# Substitutions in a nanobody against antihemorrhagic factor HSF

The target is the fetuin-A-type cystatin domain of antihemorrhagic factor HSF from Protobothrops flavoviridis.

Target sequence: RNCSKCPILLPPNNPHVVDSVEYVLNKHNEKLSGHIYEVLEISRGQHKYEPEAYYLEFVIVEINCTAQEAHDDHHQCHPYTAGEDHIAFCRSTVFRSHASLEKPKDEKFESNCV

Starting nanobody, numbered sequentially: EVQLVESGGGLVQAGGSLRLFCAASGFTDSEAHSAWLRQAPGKRREWVAMILRGGLTLYADSVKDRFTISRDNAKNTVSLQMNSLKPEDTAIYFCAAVVYDPDDPLGVSLHWGQGTQVTVSS

Structure prediction before any mutation:
């Protein structure tokens, strides 16, 4: 049986999993006018070879920086680790148009954070 | 079947302590994100404490330094130690878990217990 259609579990620190989570998070943060989020934990990553997709679950936390402040190497950003509205659990899928060796750039994705 | 059963609730005087327990079956707690939430009469359910799969603990500001969440892998339980209790801590306390399920179309399932009542008298 060909399992290329079956998603397989990858380690959360797998570079493609990490890159895919960062891609989704960057897209999430681009829509924010205030404080942005960072990854608190990558909880699960799966890869499906055909059609190629990454299925991602990760936890994000609000940091005390705007996107502009987070780009400043001299600005220190700290997560809000208290309060009920600062943490979200995200489920996302990143679709890859071809077997790409590079980080995702303009890939289609779906994401929900709760 | 995934199940969460809370225990340890009761009536306590202000300033007192209680320890809540959440017994899990059908999954391993160390492979889940676990949380305690509470719902006071007439209010929305609010999160209280979390313990992530990786062991990081997080608390709502209202309970920080008074409550401690911990995991006992040998007993497959998550507990909440509640100290210096106040009347405003009165609520039904719920255990919740985010459990990975490769057979779920979403890849993860959220489970809730039925709750345990905590009442803090003045």
């Amino acid at each position: 049986r060909n399992c290329s259609k079956c998603p397989i579990l990858l380690p959360p620190n797998n570079p493609h999993v990490v890159d895919s989570v960062e891609y989704v998070l960057n897209k999430h943060n681009e829509k924010l006018s205030g404080h942005i989020y960072e990854v608190l934990e990558i909880s699960r990553g799966q890869h499906k070879y055909e059609p190629e997709a990454y299925y991602l679950e990760f936890v994000i936390v609000e940091i005390n920086c705007t996107a502009q402040e987070a780009h400043d190497d001299h600005h220190q950003c700290h997560p809000y680790t208290a309060g009920e509205d600062h943490i979200a659990f995200c489920r996302s899928t990143v679709f890859r148009s071809h077997a790409s060796l590079e980080k995702p750039k303009d890939e289609k994705f779906e994401s929900n954070c709760v | 079947e995934v199940q969460l059963v809370e225990s340890g609730g009761g009536l306590v005087q202000a300033g007192g302590s209680l320890r809540l327990f959440c017994a899990a079956s059908g999954f391993t707690d160390s492979e889940a994100h676990s949380a305690w939430l509470r719902q006071a009469p007439g209010k929305r359910r609010e999160w209280v404490a979390m313990i992530l799969r990786g062991g990081l603990t997080l608390y709502a500001d209202s309970v920080k330094d008074r409550f401690t969440i911990s995991r006992d892998n040998a007993k497959n339980t998550v507990s909440l130690q509640m100290n210096s209790l106040k009347p405003e801590d009165t609520a039904i306390y719920f255990c919740a878990a985010v459990v990975y399920d490769p057979d779920d179309p979403l890849g993860v399932s959220l489970h809730w217990g039925q709750g345990t009542q905590v009442t803090v008298s003045s």

Every structure here is predicted, and every binding outcome is inferred from those structures rather than measured.

## G54R

It would seem that G54R leaves predicted affinity for the target far higher. In CDR2, Gly54 offers only a backbone hydrogen bond to target Glu41. Arginine keeps that bond and packs against target Pro12 and Glu41, while binder Arg53 gains contact with target Ser43. The long side chain probably helps by covering surface that glycine leaves bare. This variant becomes the template.

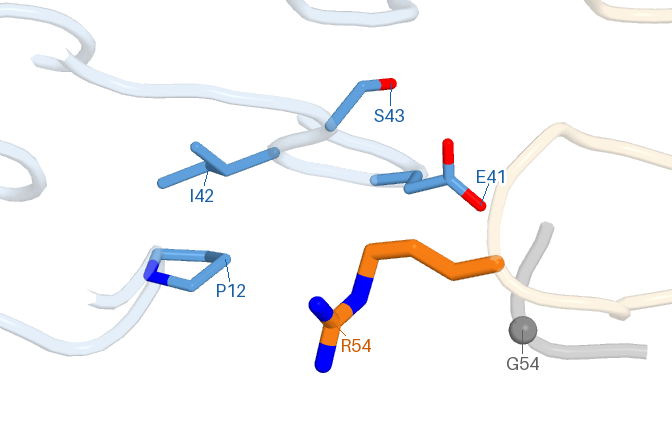
G54R, with the old residue in gray, the new one in orange and target Pro12, Glu41, Ile42 and Ser43 in blue. Dashes in these pictures mark polar contacts in a single prediction; the text goes by what most predictions agree on, which may be fewer bonds.

## V108Y

Introduce V108Y and what you get is a steep decline in predicted binding. Val108 in CDR3 rests against target Arg91 and Val114. Tyrosine keeps the Arg91 contact and hydrogen-bonds to target Glu57, but loses Val114. The new polar bond apparently cannot replace a compact, nonpolar fit, and the template keeps valine.

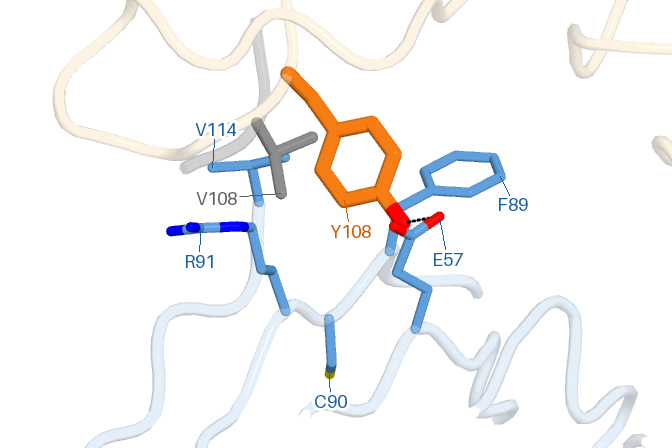
V108Y beside target Glu57, Phe89, Arg91 and Val114.

## L56W

When L56W is introduced, the modelled complex is far weaker. Leu56 in CDR2 makes a hydrophobic contact with target Leu40. The tryptophan variant cannot be placed reliably on the target, so crowding by the large indole is only a possible explanation. Leu56 stays.

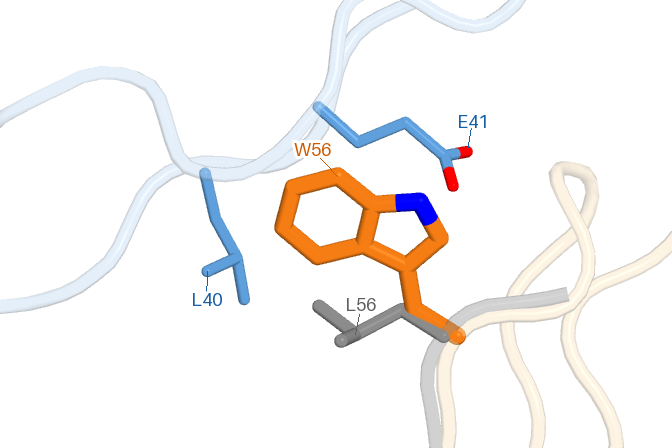
L56W laid onto the earlier design's pose, with target Leu40 and Glu41.

## R54G and L56K

Together, R54G and L56K would seem to leave predicted affinity lower. Gly54 loses target Pro12 and only grazes Glu41, while Lys56 brushes target Leu40 and Glu41 in place of leucine's firmer packing on Leu40. Elsewhere, binder Arg44 gains a salt bridge to target Asp85, and binder Leu58 reaches Leu40. These gains apparently fail to offset the looser CDR2 contacts, though neither substitution can be blamed alone. The template is unchanged.

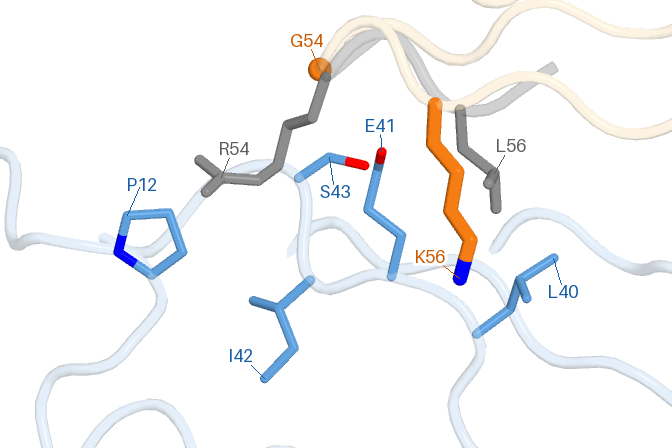
R54G and L56K with target Pro12, Leu40, Glu41 and Ser43.

## Y100N

Introduce Y100N and predicted binding falls sharply. Tyr100 in CDR3 lies against target Glu57 and Arg91. With asparagine, no trustworthy arrangement of the complex emerges, so there are no new contacts to interpret. A short polar side chain may offer too little packing surface here. The substitution is dropped.

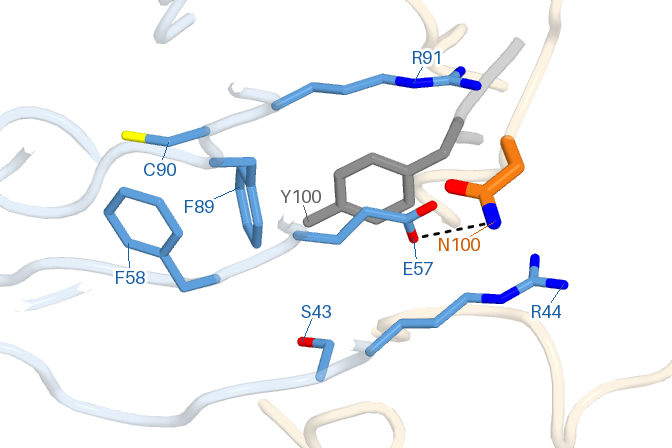
Y100N near target Ser43, Glu57, Phe89 and Arg91.

## H33V

When H33V is introduced, the complex is predicted to be much weaker. His33 in CDR1 sits against target Val59 and Phe89, and the valine variant has no dependable binding geometry. Although this patch is hydrophobic, it may need the reach or flat shape of the histidine ring. His33 stays.

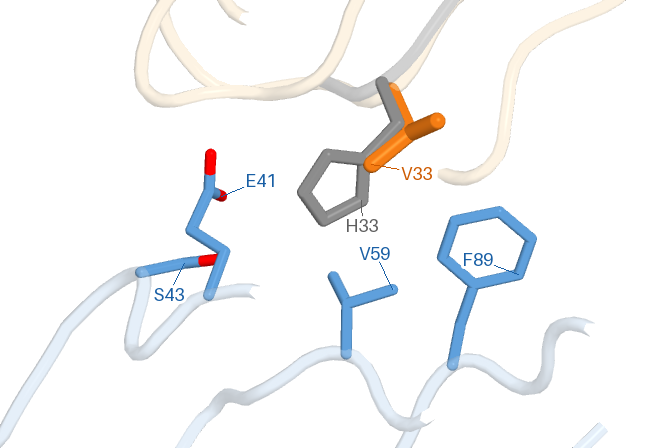
H33V laid onto the earlier design's pose, with target Glu41, Ser43, Val59 and Phe89.

## V98F

It would seem that V98F leaves computed affinity lower. Both side chains at this CDR3 position meet target Phe89. With phenylalanine, however, binder Tyr100 and Val108 lose their packing against target Arg91, and Tyr100 picks up target Ser43. The larger ring probably disturbs the rest of the loop, and the template keeps Val98.

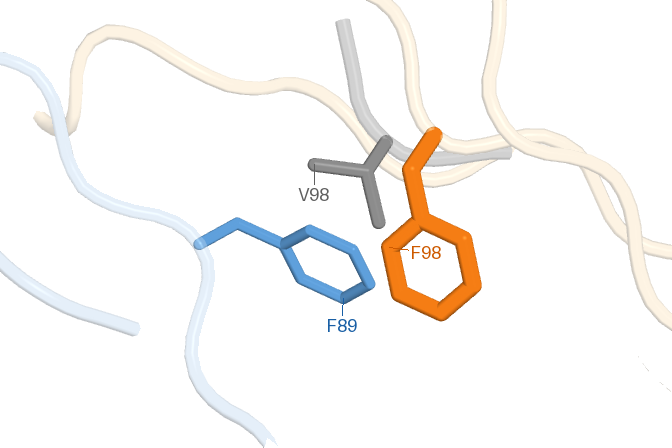
V98F beside target Phe89.

## Y100I

Introduce Y100I and what you get is an improvement in predicted binding. Isoleucine keeps tyrosine's contact with target Arg91 but gives up Glu57, and binder Arg53 loses its packing against target Ser43. In return, the backbones of binder Asp101 and Asp104 hydrogen-bond to Arg91, and binder Pro105 meets target Tyr55. A smaller hydrophobic side chain seems to let CDR3 settle against the strand. This variant becomes the template.

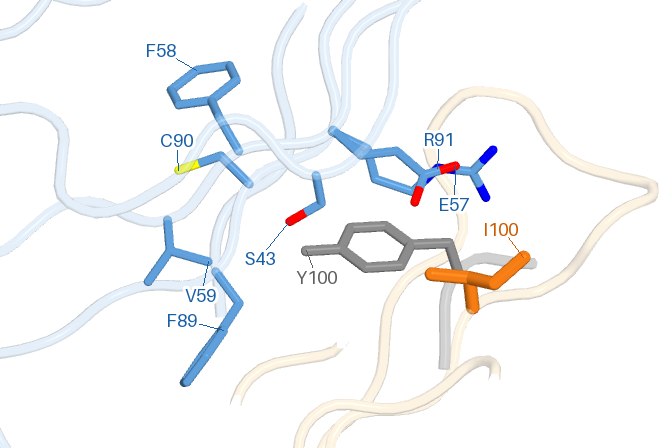
Y100I among target Ser43, Glu57, Val59, Phe89 and Arg91.

## L52F and P105E

When L52F and P105E are introduced, the modelled complex is weaker. Phe52 in CDR2 retains leucine's contacts with target Leu40 and Glu41 and adds Val59 and Phe89. Glu105 in CDR3 preserves proline's packing against target Tyr55 and its backbone bond to Arg91. The only contact lost is between binder Leu106 and target Ser111, so the contacts explain little. Ring bulk or the loss of proline's rigidity could be responsible, and neither substitution is kept.

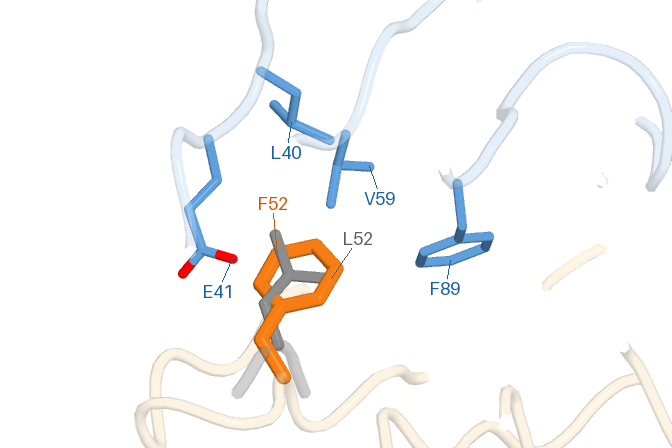
L52F with target Leu40, Glu41, Val59 and Phe89.

## L106D

It would seem that L106D lowers predicted affinity. Leu106 in CDR3 nestles against target Ser92, Glu110 and Ser111, and its backbone hydrogen-bonds to Asn112. Aspartate retains only a glancing contact with Asn112. Binder Pro105 and Val108 also lose contacts, although Ile100 gains target Glu57. A short carboxylate probably packs poorly here and may be repelled by Glu110. Leucine stays.

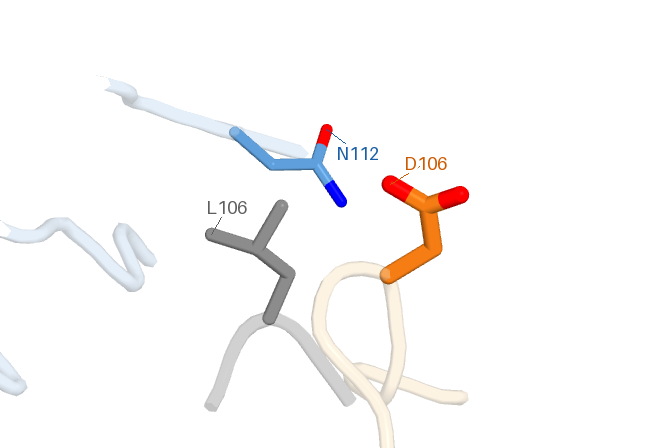
L106D beside target Asn112, with the old binder laid onto the new pose.

## R53W

Introduce R53W and there is no real shift in predicted binding. Arg53 in CDR2 hydrogen-bonds to the backbone of target Ser43 but lies against target Arg44, a like charge. Tryptophan packs against both, and binder Arg54 now bonds to the Ser43 backbone. The exchange appears to be roughly even, and the template is unchanged.

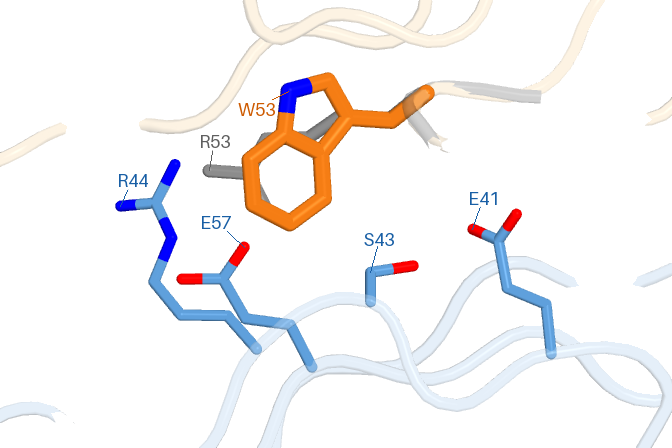
R53W near target Glu41, Ser43, Arg44 and Glu57.

## L106W and S109Y

When L106W and S109Y are introduced into CDR3, the computed complex is far weaker. Trp106 keeps the backbone bond to target Asn112 and packs along Glu110 to Asn112, but loses Ser92. Ser109 only skims target Val114, and Tyr109 finds no lasting partner. Binder Ile100 gains target Glu57, but binder Pro105 leaves target Tyr55, and binder Gly107 and Val108 lose their hold on target Arg91. Bulk at either position may displace the loop, and both substitutions are dropped.

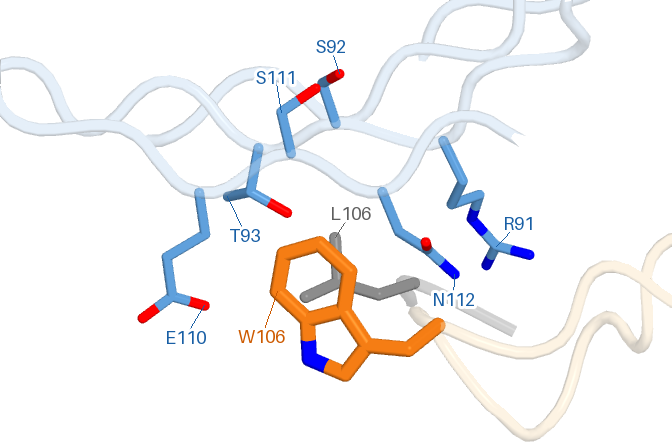
L106W with target Arg91, Ser92, Glu110, Ser111 and Asn112.

## L106Y

It would seem that L106Y leaves predicted affinity far lower. Tyrosine hydrogen-bonds to target Glu110 and keeps the backbone bond to Asn112, but gives up leucine's packing against Ser92 and Ser111. Binder Pro105 and Val108 lose target Tyr55 and Asn112, respectively. As at binder position 108, an added hydrogen bond seems a poor trade for a close aliphatic fit. Leu106 stays.

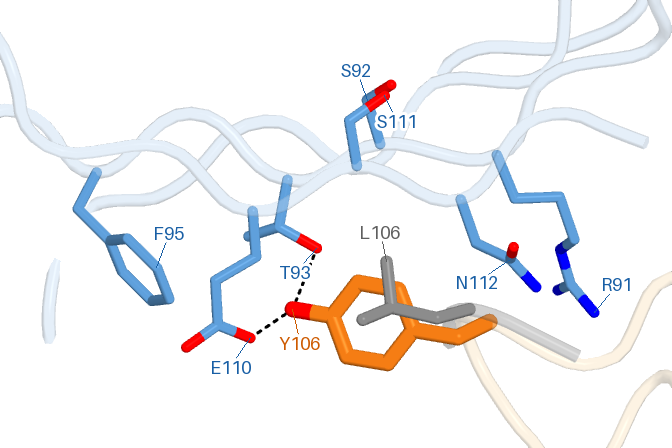
L106Y among target Ser92, Phe95, Glu110, Ser111 and Asn112.

## V98I

Introduce V98I and what you get is about the same predicted binding. Isoleucine rests against target Phe89 as valine does, and no other contact changes. There appears to be room for the extra carbon but no benefit from it, so the template keeps valine.

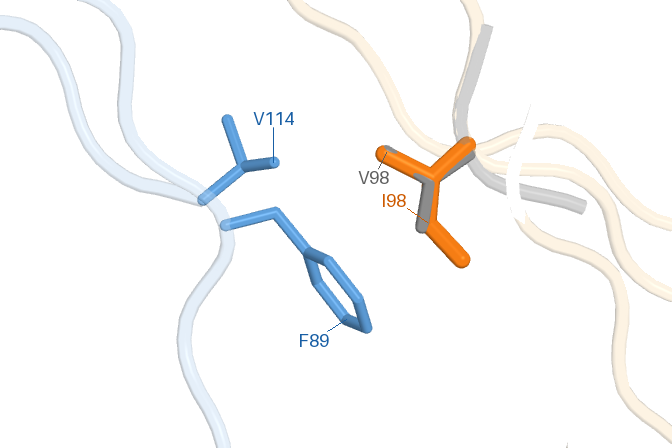
V98I with target Phe89 and Val114.

## L52Y and L106I

When L52Y and L106I are introduced, the complex is expected to be weaker. Tyr52 trades target Leu40 for Val59 and Phe89, while Ile106 keeps leucine's contacts and adds packing against target Arg91 and Asn112. Binder Leu56, Val108 and Leu110 also gain contacts, but Arg54 stops packing against target Glu41. The CDR2 losses may outweigh the gains, though the contacts do not settle which substitution is responsible. Neither is carried forward.

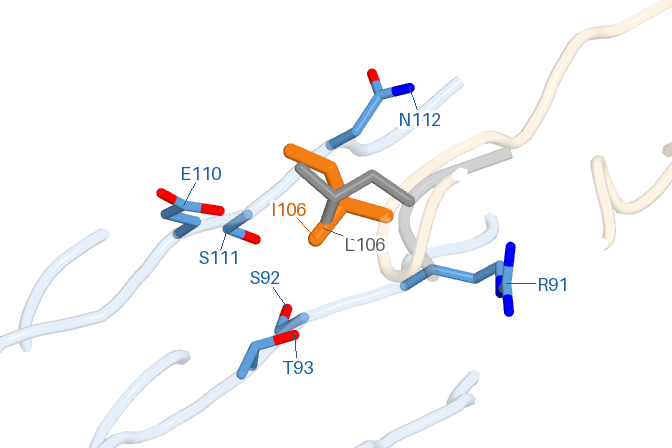
L106I with target Arg91, Ser92, Glu110, Ser111 and Asn112.

## R53M and I100L

Together, R53M and I100L would seem to leave predicted affinity higher. Met53 packs against target Ser43, giving up arginine's hydrogen bond but removing the positive charge beside target Arg44. Leu100 holds target Arg91 and, unlike isoleucine, also reaches Glu57. Binder Leu52 gains target Val59. Less repulsion and fuller packing could both contribute, but their effects cannot be separated. Both substitutions enter the template.

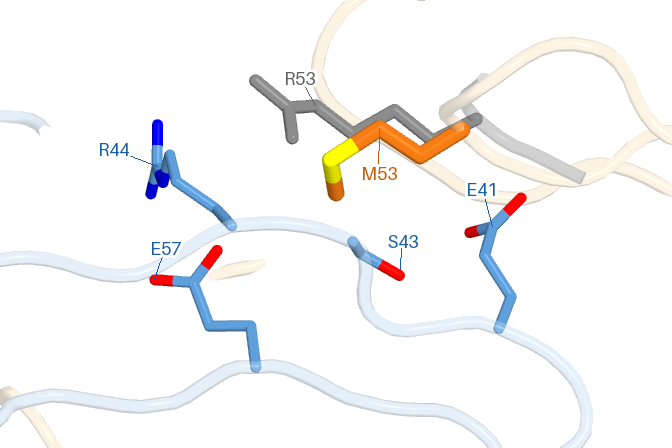
R53M near target Glu41, Ser43, Arg44 and Glu57.

## V98T

Introduce V98T and predicted binding stays about where it was. Threonine resembles valine in shape and still meets target Phe89. Binder Leu110 gains target Phe89 and Val114, while binder Leu100 and Val108 lose target Glu57 and Asn112, respectively. Size seems to matter more than strict hydrophobicity at position 98. The template keeps valine.

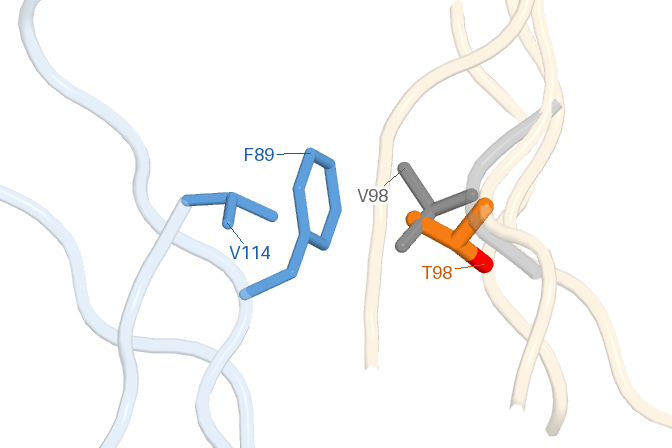
V98T with target Phe89 and Val114.

## The final design and what the target wants

The best design overall differs from the start by R53M, G54R and Y100L. It is predicted to bind far better than the starting nanobody, and its interface is modelled with confidence.

Final sequence: EVQLVESGGGLVQAGGSLRLFCAASGFTDSEAHSAWLRQAPGKRREWVAMILMRGLTLYADSVKDRFTISRDNAKNTVSLQMNSLKPEDTAIYFCAAVVLDPDDPLGVSLHWGQGTQVTVSS

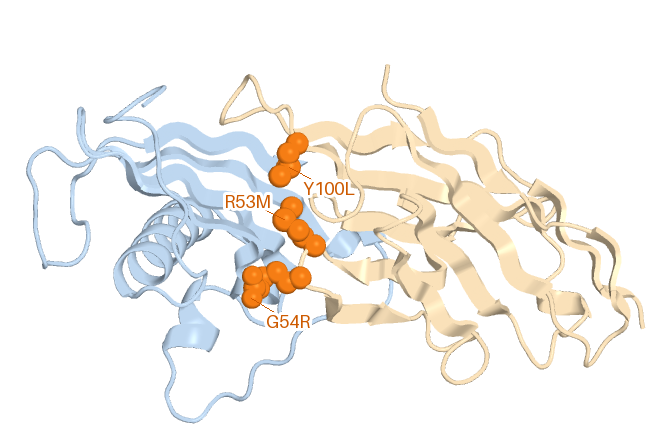
The whole final complex, with the target in pale blue, the binder in pale orange and the side chains that differ from the start as orange spheres.

In CDR2, the predictions favor arginine at 54 to cover target Pro12 and Glu41, and leucines at 52 and 56 against target Leu40. Uncharged methionine suits position 53, near target Arg44, although its benefit is seen only alongside Leu100. Around target Phe89, they favor histidine at binder position 33 and a modest, branched side chain at 98. Binder Met50 also covers Phe89, and framework Trp47 meets target Gly83 and Glu84, but neither is varied here.

In CDR3, the predictions favor leucine or isoleucine at 100, leucine at 106 and valine at 108, with the loop's backbone hydrogen-bonded to target Arg91 and Asn112. They argue against aromatic bulk at 56, 98, 106 and 108, and less certainly at 52, where it is tried only alongside other substitutions. Valine at 33, glycine at 54, asparagine at 100 and aspartate at 106 are also predicted to weaken binding.